Designing a nanobody against a DUF4258 domain-containing protein

The target is a DUF4258 domain-containing protein from unclassified Betaproteobacteria, possibly just one domain of it: MEVAAMATYFTEHARARMQQRGISAAAIDMLLSYGRTSHDHHGGEIVFFDKAARERLAKQDPAAARLARTYAVLGSDGMVVTVGHRYRRIRH

The starting nanobody, numbered sequentially rather than by an antibody scheme, is: QVQLVESGGGLVQAGDSLRLSCAASGRTSSTRIMAWFRQAPGKEREFVAAITMIGGTTYYADSVRGRFTISKDNAKNTVNLRMNSLKSEDTAIYYCAAGPRLRPDGAEEESDYAYWGQGTQVTVSS

Modelled complex:
């Protein structure tokens, strides 16, 4: 992804997280297109795949397990503030 | 709060190439998909091509696949449409459109695009 593209849509913090955690721009496109949002009390949004979406991704491509865990935090201006992976809980 | 300005239209001969550009200005952090639509005389406006501005994924109408190429320049927040092997059927007003994100219905639905340019005329003579 070009440096200018990253600055238009991503904070420096988010870009560092993408590099550190191996999260591609394509993964973020998928997340922003098909993810569910939840709002925090400061006007920010967290975008993530719900259970149904994660199940669909796993059927299409086993390598999509990392994509299924991806989340992003959006600021009120729509920029991506941070990204990461959610861990699954172990059931008994 | 986003303005879109198309350029590059004109009169060309069948078989020629032409390059359209669309520049976005204003609050562009929320223009995550950009597209070209076209409207020929007497016809409904139709989808031509789209590109996601973060990841660069492209979408094409069947009628232009293989002949047209959509690309982006994020430094300028522009998209371009390179149109090769032009046919008289490609004659239309070409509109740039932008939206906040790709919707589950895909790239082809006009109602998913919040911002529209004024259009640029492309005329292909035989």
């Amino acid at each position: 992804m070009e440096v200018a593209a990253m600055a238009t849509y991503f904070t420096e913090h988010a870009r560092a997280r993408m590099q550190q955690r191996g999260i591609s721009a394509a993964a973020i496109d998928m997340l922003l297109s098909y993810g569910r949002t939840s709002h925090d009390h400061h006007g920010g949004e967290i975008v993530f795949f719900d259970k149904a979406a994660r199940e669909r991704l796993a059927k299409q491509d086993p390598a999509a397990a990392r994509l299924a865990r991806t989340y992003a935090v959006l600021g009120s201006d729509g920029m991506v503030v941070t990204v990461g992976h959610r861990y699954r809980r172990i059931r008994h | 709060q986003v303005q879109l300005v198309e350029s590059g239209g004109g009169l060309v001969q069948a078989g020629d190439s032409l390059r359209l550009s669309c520049a976005a200005s204003g609050r562009t952090s929320s223009t995550r998909i950009m597209a070209w639509f076209r409207q020929a005389p007497g016809k409904e406006r139709e989808f031509v091509a789209a590109i996601t501005m973060i990841g660069g994924t492209t979408y094409y109408a069947d009628s232009v696949r293989g002949r047209f190429t959509i690309s982006k320049d994020n430094a300028k927040n522009t998209v371009n449409l390179r149109m090769n092997s032009l046919k008289s059927e490609d004659t239309a007003i070409y509109y740039c459109a932008a939206g906040p994100r790709l919707r589950p219905d895909g790239a082809e639905e006009e109602s998913d695009y919040a911002y529209w340019g004024q259009g640029t005329q492309v005329t292909v003579s035989s």

All structures and effects on binding described here are computed, not measured.

The binder's Arg27, in CDR1, rests against target Asp77, so what happens with p.Arg27Leu? The variant ranks about level with the starting design, which remains the current lead. Leucine finds no lasting partner, while several contacts shift elsewhere, with binder Ser29 now touching target Tyr9 and Met79. The arginine seems dispensable despite its nearness to an acidic residue.

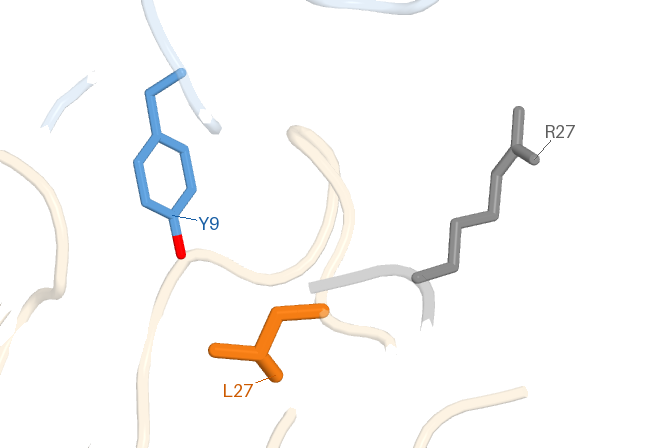
The p.Arg27Leu site near target Tyr9, with the old binder laid onto the new pose; close-ups show the old side chain in gray, the new one in orange and target residues in blue. Here and below, any dashes link polar atoms that lie close in one sampled model; the text counts only contacts that most of the models share.

What does p.Gly106Leu do at a CDR3 position with no stable target contact? It is predicted to stabilize the complex, and the variant becomes the current lead. Leu106 does not engage the target either. Elsewhere, binder Asn74 reaches target Tyr9 and binder Leu102 reaches target Asp29, while binder Thr31 and Arg32 lose contacts with Tyr9. Replacing a flexible glycine may steady the loop.

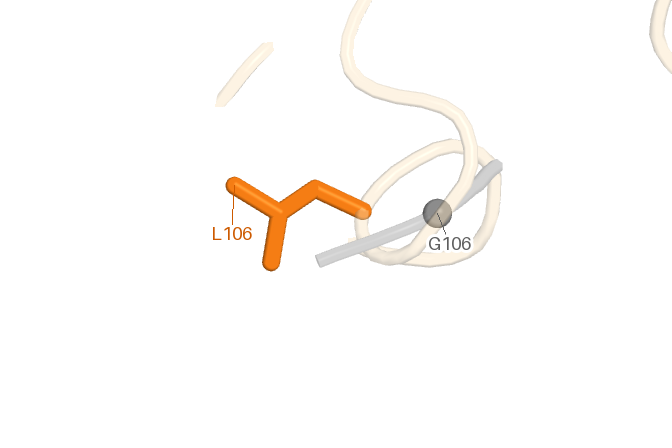
The p.Gly106Leu site, with no target residue close enough to draw.

In CDR1, Ser29 hydrogen-bonds to the backbone of target Asp77. How does p.Ser29Ala fare? The variant is expected to be a weaker binder and is set aside. It cannot be placed reliably on the target, so its contacts are unknown. Alanine is serine without the hydroxyl, which suggests that this group helps anchor the loop.

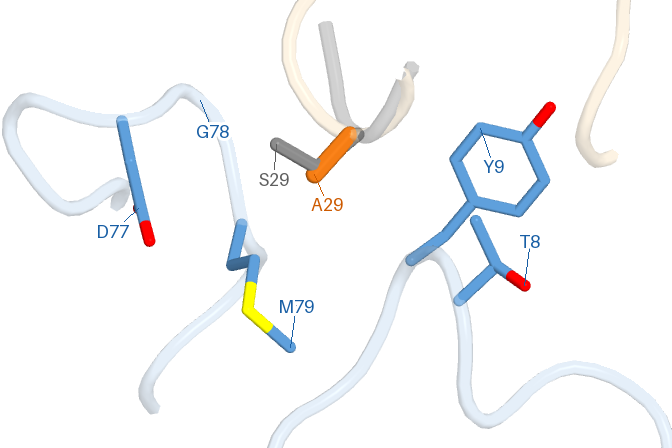
The p.Ser29Ala site with target Thr8, Tyr9, Asp77, Gly78 and Met79.

Ala107, in CDR3, has no regular partner on the target. What comes of p.Ala107Val? This design ranks higher and takes over as the current lead, with Leu106 retained. Valine also stays clear of the target. Its branched side chain might restrict the loop's movement, but the contacts do not explain the gain.

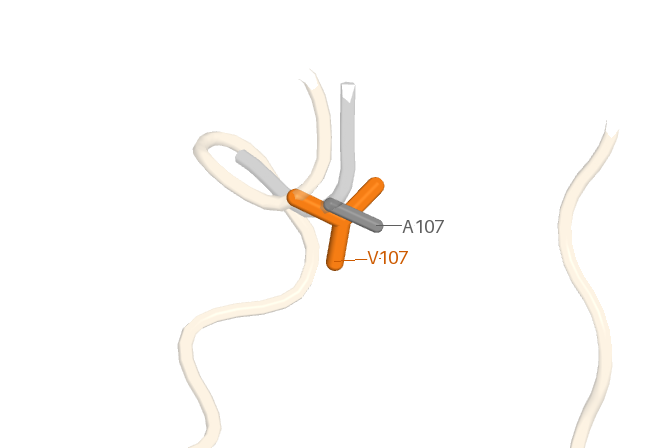
The p.Ala107Val site, with no target residue within drawing range.

What about p.Ile33Leu, which swaps one isomer for another at a CDR1 position that does not engage the target? It is predicted to destabilize the complex greatly, so isoleucine stays. Leu33 makes no steady contact, but its neighbors rearrange: binder Thr28 and Thr31 engage target Tyr9, and binder Ser29 loses its packing against target Met79. Isoleucine's shape probably supports the loop from within.

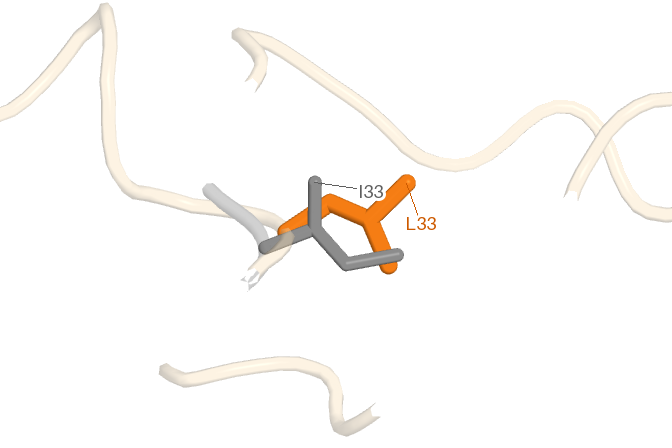
The p.Ile33Leu site, with no target residue near enough to show.

In the current lead, Ser29 bonds to the backbone of target Asp77 and lies against target Met79. How does p.Ser29Arg compare? It ranks lower and is not kept. Arginine forms a salt bridge with Asp77 and still touches Met79, but the hydrogen bond to the target backbone is gone. Alanine cannot make that bond either, so a short, well-placed hydroxyl seems to be worth more here than a charge pair on a long, flexible side chain.

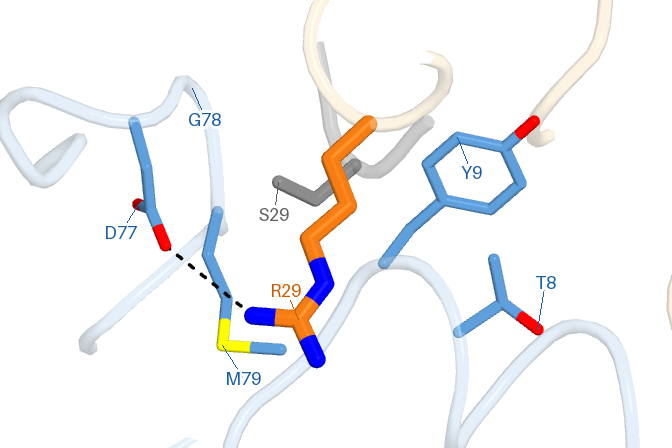
The p.Ser29Arg site with target Thr8, Tyr9, Asp77, Gly78 and Met79.

CDR2 sets Ile54 in a hydrophobic patch formed by target Tyr9, Phe10, Ala25 and Ile28. What is the effect of p.Ile54Phe? A much weaker binder is expected, and the current lead stands. The ring keeps all those partners and adds target Leu32 and Val80, so the contacts alone do not account for the drop. A broad, rigid ring may strain a site that isoleucine fills comfortably.

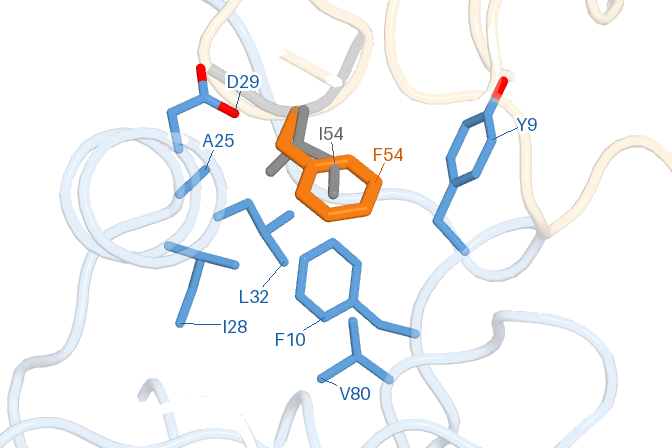
The p.Ile54Phe site with target Tyr9, Phe10, Ala25, Ile28, Asp29, Leu32 and Val80.

Ser29 holds target Asp77 and Met79, while Leu102 in CDR3 leans on target Asp29 and Ser33. What if both change, as in p.Ser29Ile/p.Leu102Pro? The pair ranks far lower and is dropped. No dependable binding arrangement emerges. Isoleucine lacks serine's hydroxyl, and proline shortens the side chain and constrains the backbone, so either or both could be responsible.

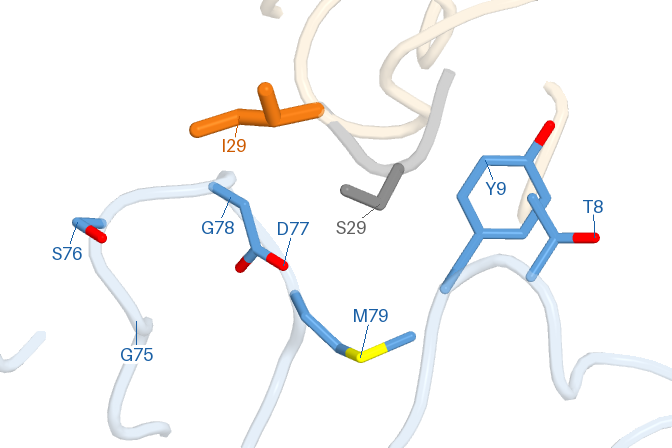
The p.Ser29Ile site, with the variant laid onto the earlier design's pose, near target Thr8, Tyr9 and Gly75 through Met79.

Near the end of CDR3, Ala114 has no persistent contact with the target. Where does p.Ala114Asp leave the design? It is expected to be a stronger binder, and Asp114 joins Leu106 and Val107 in the current lead. The aspartate gains no target partner, so the interface offers no explanation. An effect on the loop's shape or the binder's charge is possible.

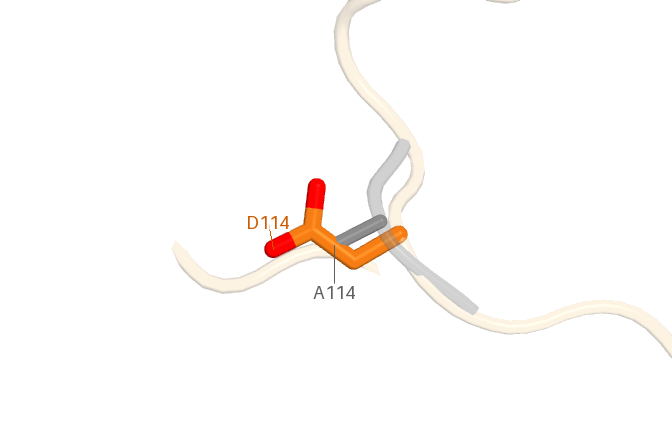
The p.Ala114Asp site, with no target residue close enough to draw.

Gly56, in CDR2, only grazes target Asp29. How does the complex respond to p.Gly56Tyr? The prediction is a large destabilization, and glycine is retained. Tyrosine lies against target Ala25, Ala26 and Asp29 and bonds to Asp29 through its own backbone, but the binder shifts position. Its Arg32 loses a hydrogen bond to the backbone of target Gly78, and its Ile54 leaves target Ala25 and Ile28. The loop may need glycine's backbone freedom to sit as it did.

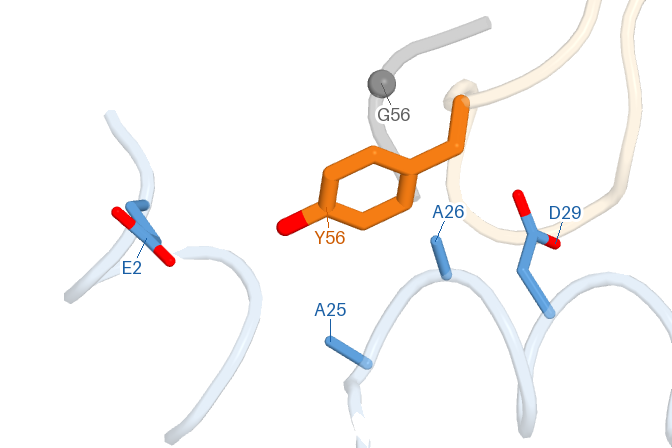
The p.Gly56Tyr site with target Glu2, Ala25, Ala26 and Asp29.

Thr28 in CDR1 brushes target Thr8 and Tyr9, and the backbone of Gly55 in CDR2 hydrogen-bonds to target Asp29. What does p.Thr28Val/p.Gly55Leu bring? The design ranks much lower and goes no further. Val28 touches as lightly as threonine did. Leu55 meets target Met1, Ala25, Ala26 and Asp29, but the bonds to Asp29 from this position and binder Thr52 disappear, and binder Ile54 slips off Ala25 and Ile28. Crowding in CDR2 is plausible, though this trial cannot separate the substitutions.

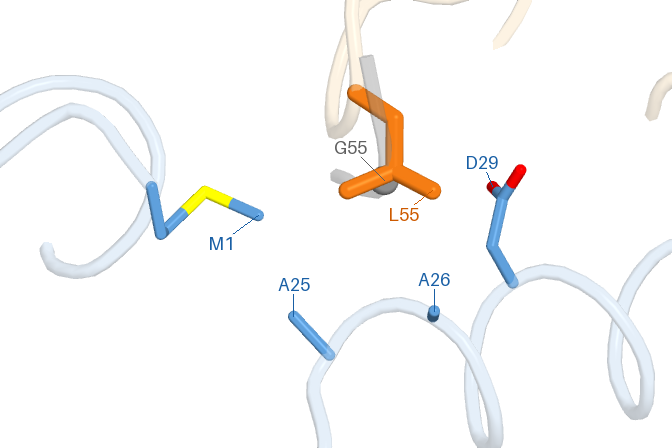
The p.Gly55Leu site with target Met1, Ala25, Ala26 and Asp29.

And if Thr28, with its light touch on target Thr8 and Tyr9, changes alone through p.Thr28Ile? The result is expected to be a far weaker binder, so threonine stays. Isoleucine packs against Thr8, but binder Ile54 loses target Ile28, and binder Leu102 loses target Asp29 and Ser33. A hydrophobic residue here may disturb how the other loops sit, so Val28 could also have contributed to the preceding result.

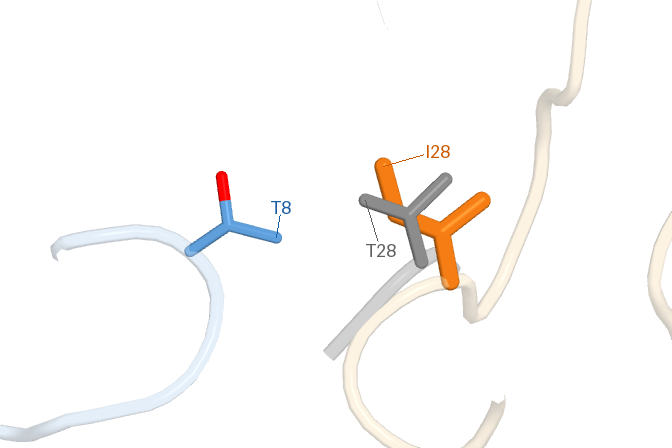
The p.Thr28Ile site with target Thr8.

In the current lead, Leu102 spans Asp29, Leu32 and Ser33 on a target helix. What follows from p.Leu102Val? It is predicted to destabilize the complex severely and is discarded. Valine reaches only Ser33, and target Asp29 trades its hydrogen bond with binder Gly55 for one with binder Thr57. Leucine's length appears necessary to cover this surface, which also fits the result for the variant containing proline.

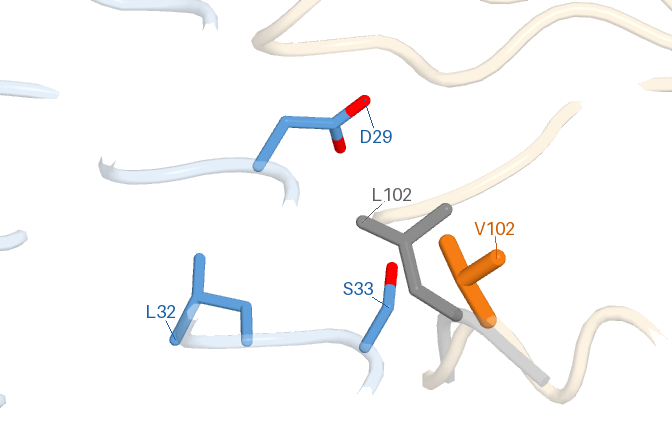
The p.Leu102Val site with target Asp29, Leu32 and Ser33.

Gly55 bonds to target Asp29 through its backbone, and nearby Thr57 just skims the same residue. How does p.Gly55His/p.Thr57Tyr turn out? It ranks far below the current lead, which is unchanged. The binder's placement is too uncertain to assign contacts. Two rings may overcrowd this stretch of CDR2, but neither can be singled out.

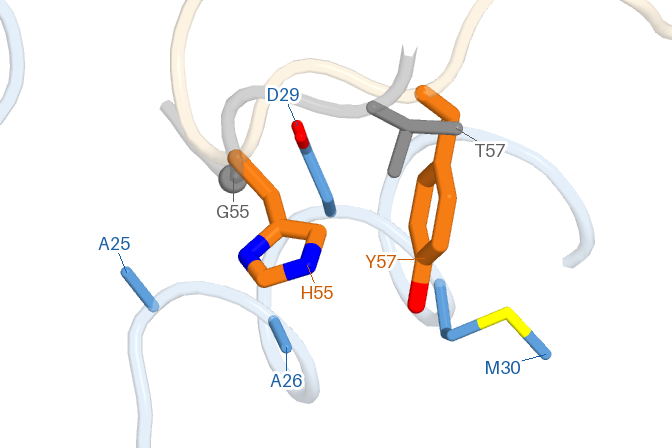
The p.Gly55His/p.Thr57Tyr sites with target Ala25, Ala26, Asp29 and Met30.

Ser30 in CDR1 makes only glancing contact with target Asp77 and Gly78. What does p.Ser30Asn do? Predicted binding is essentially unchanged, and serine is kept. Asparagine touches the same residues just as faintly, suggesting that either small polar side chain suits this edge of the interface.

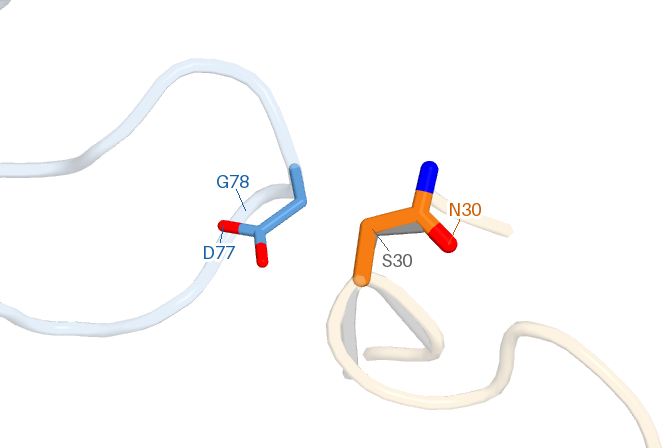
The p.Ser30Asn site with target Asp77 and Gly78.

Met53 in CDR2 rests on target Tyr9, whereas Gly99 in CDR3 has no lasting target contact. What is the outcome of p.Met53Val/p.Gly99Ser? Together they are predicted to stabilize the complex, and both enter the current lead. Valine preserves the Tyr9 contact, and serine stays off the target. Each is less flexible than the residue it replaces, which might help hold the loops ready for binding, but the gain cannot be assigned to either.

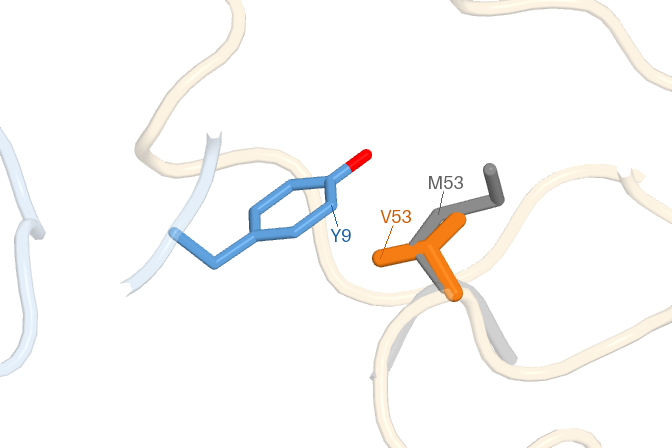
The p.Met53Val site with target Tyr9.

Gly56 still has only a faint contact with target Asp29. How does p.Gly56Ala, which adds a single methyl group, compare? The variant is expected to be a much weaker binder and is left behind. Alanine touches Asp29 just as lightly, and binder Thr57 gains a hydrogen bond to it, so the contacts show no obvious cost. Since both alanine and tyrosine rank far lower, the loop probably relies on a backbone conformation that favors glycine.

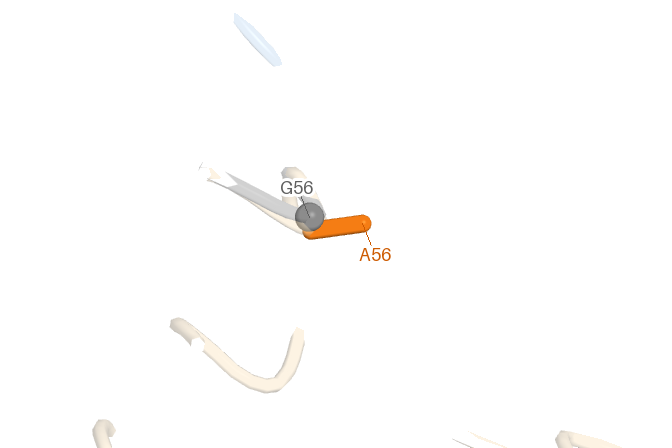
The p.Gly56Ala site, with no target residue near enough to show.

Thr31 in CDR1 lightly brushes target Tyr9 in the current lead. What happens with p.Thr31Val? The two designs rank about equally, and threonine remains. Valine has nearly the same shape and makes the same marginal contact, so the hydroxyl here seems to contribute little.

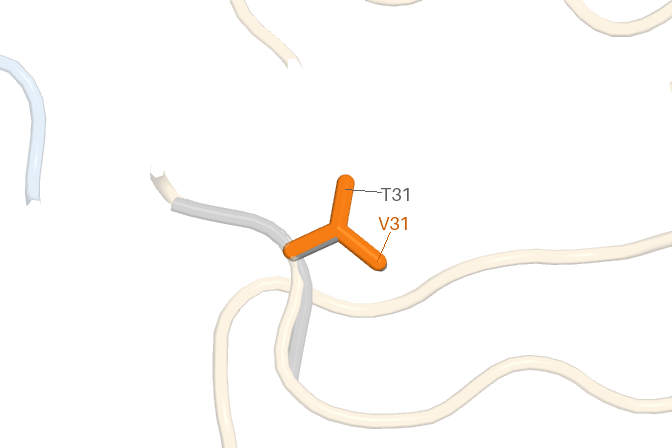
The p.Thr31Val site, with no target residue within drawing range.

What if Gly55, with its backbone bond to target Asp29, is replaced alone through p.Gly55Phe? The design ranks far lower, and glycine stays. Phenylalanine keeps that bond and packs against target Ala25, Ala26 and Asp29, but binder Ile54 loses target Ile28. Along with the variants containing leucine and histidine, this suggests that bulk at position 55 interferes with the fit of CDR2 even when the hydrogen bond survives.

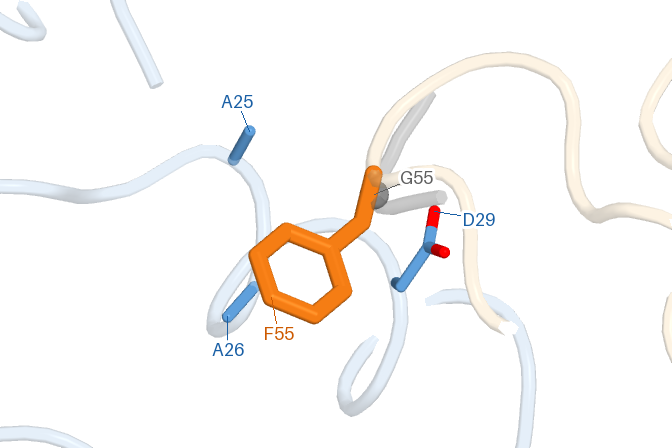
The p.Gly55Phe site with target Ala25, Ala26 and Asp29.

The best design overall carries p.Met53Val/p.Gly99Ser/p.Gly106Leu/p.Ala107Val/p.Ala114Asp. It is expected to be a much stronger binder than the starting nanobody, and its interface is predicted with confidence. Its sequence is: QVQLVESGGGLVQAGDSLRLSCAASGRTSSTRIMAWFRQAPGKEREFVAAITVIGGTTYYADSVRGRFTISKDNAKNTVNLRMNSLKSEDTAIYYCAASPRLRPDLVEEESDYDYWGQGTQVTVSS

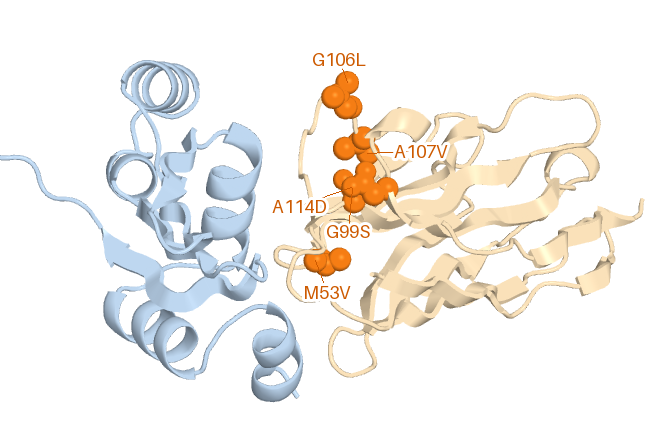
The whole final complex, with the target in pale blue, the binder in pale orange and the side chains that differ from the start as orange spheres.

For this target, the predictions favor a compact CDR2 with aliphatic side chains against the hydrophobic patch: binder Ile54 on target Tyr9, Phe10, Ala25 and Ile28, and binder Val53 on Tyr9. Target Asp29 takes hydrogen bonds from binder Thr52 and the backbone of binder Gly55, with glycine preferred at both 55 and 56. In CDR1, the small hydroxyl side chain of Ser29 bonds to the backbone of target Asp77, and Arg32 bonds to the backbone of target Gly78 while touching target Leu32. In CDR3, Leu102 supplies the reach to cover target Asp29, Leu32 and Ser33. Binder Pro104 rests on target Ser33 and Tyr34, and framework Asn74 on target Ala5, although these two, like Arg32 and Thr52, are never varied.

The predictions argue against rings at binder positions 54 to 56, a shorter side chain at 102, and replacing Ser29, Thr28 or Ile33, while positions 27, 30 and 31 tolerate the substitutions tried. They favor keeping the existing contacts and tuning the residues behind them, since every step forward includes a CDR3 substitution with no steady target contact of its own.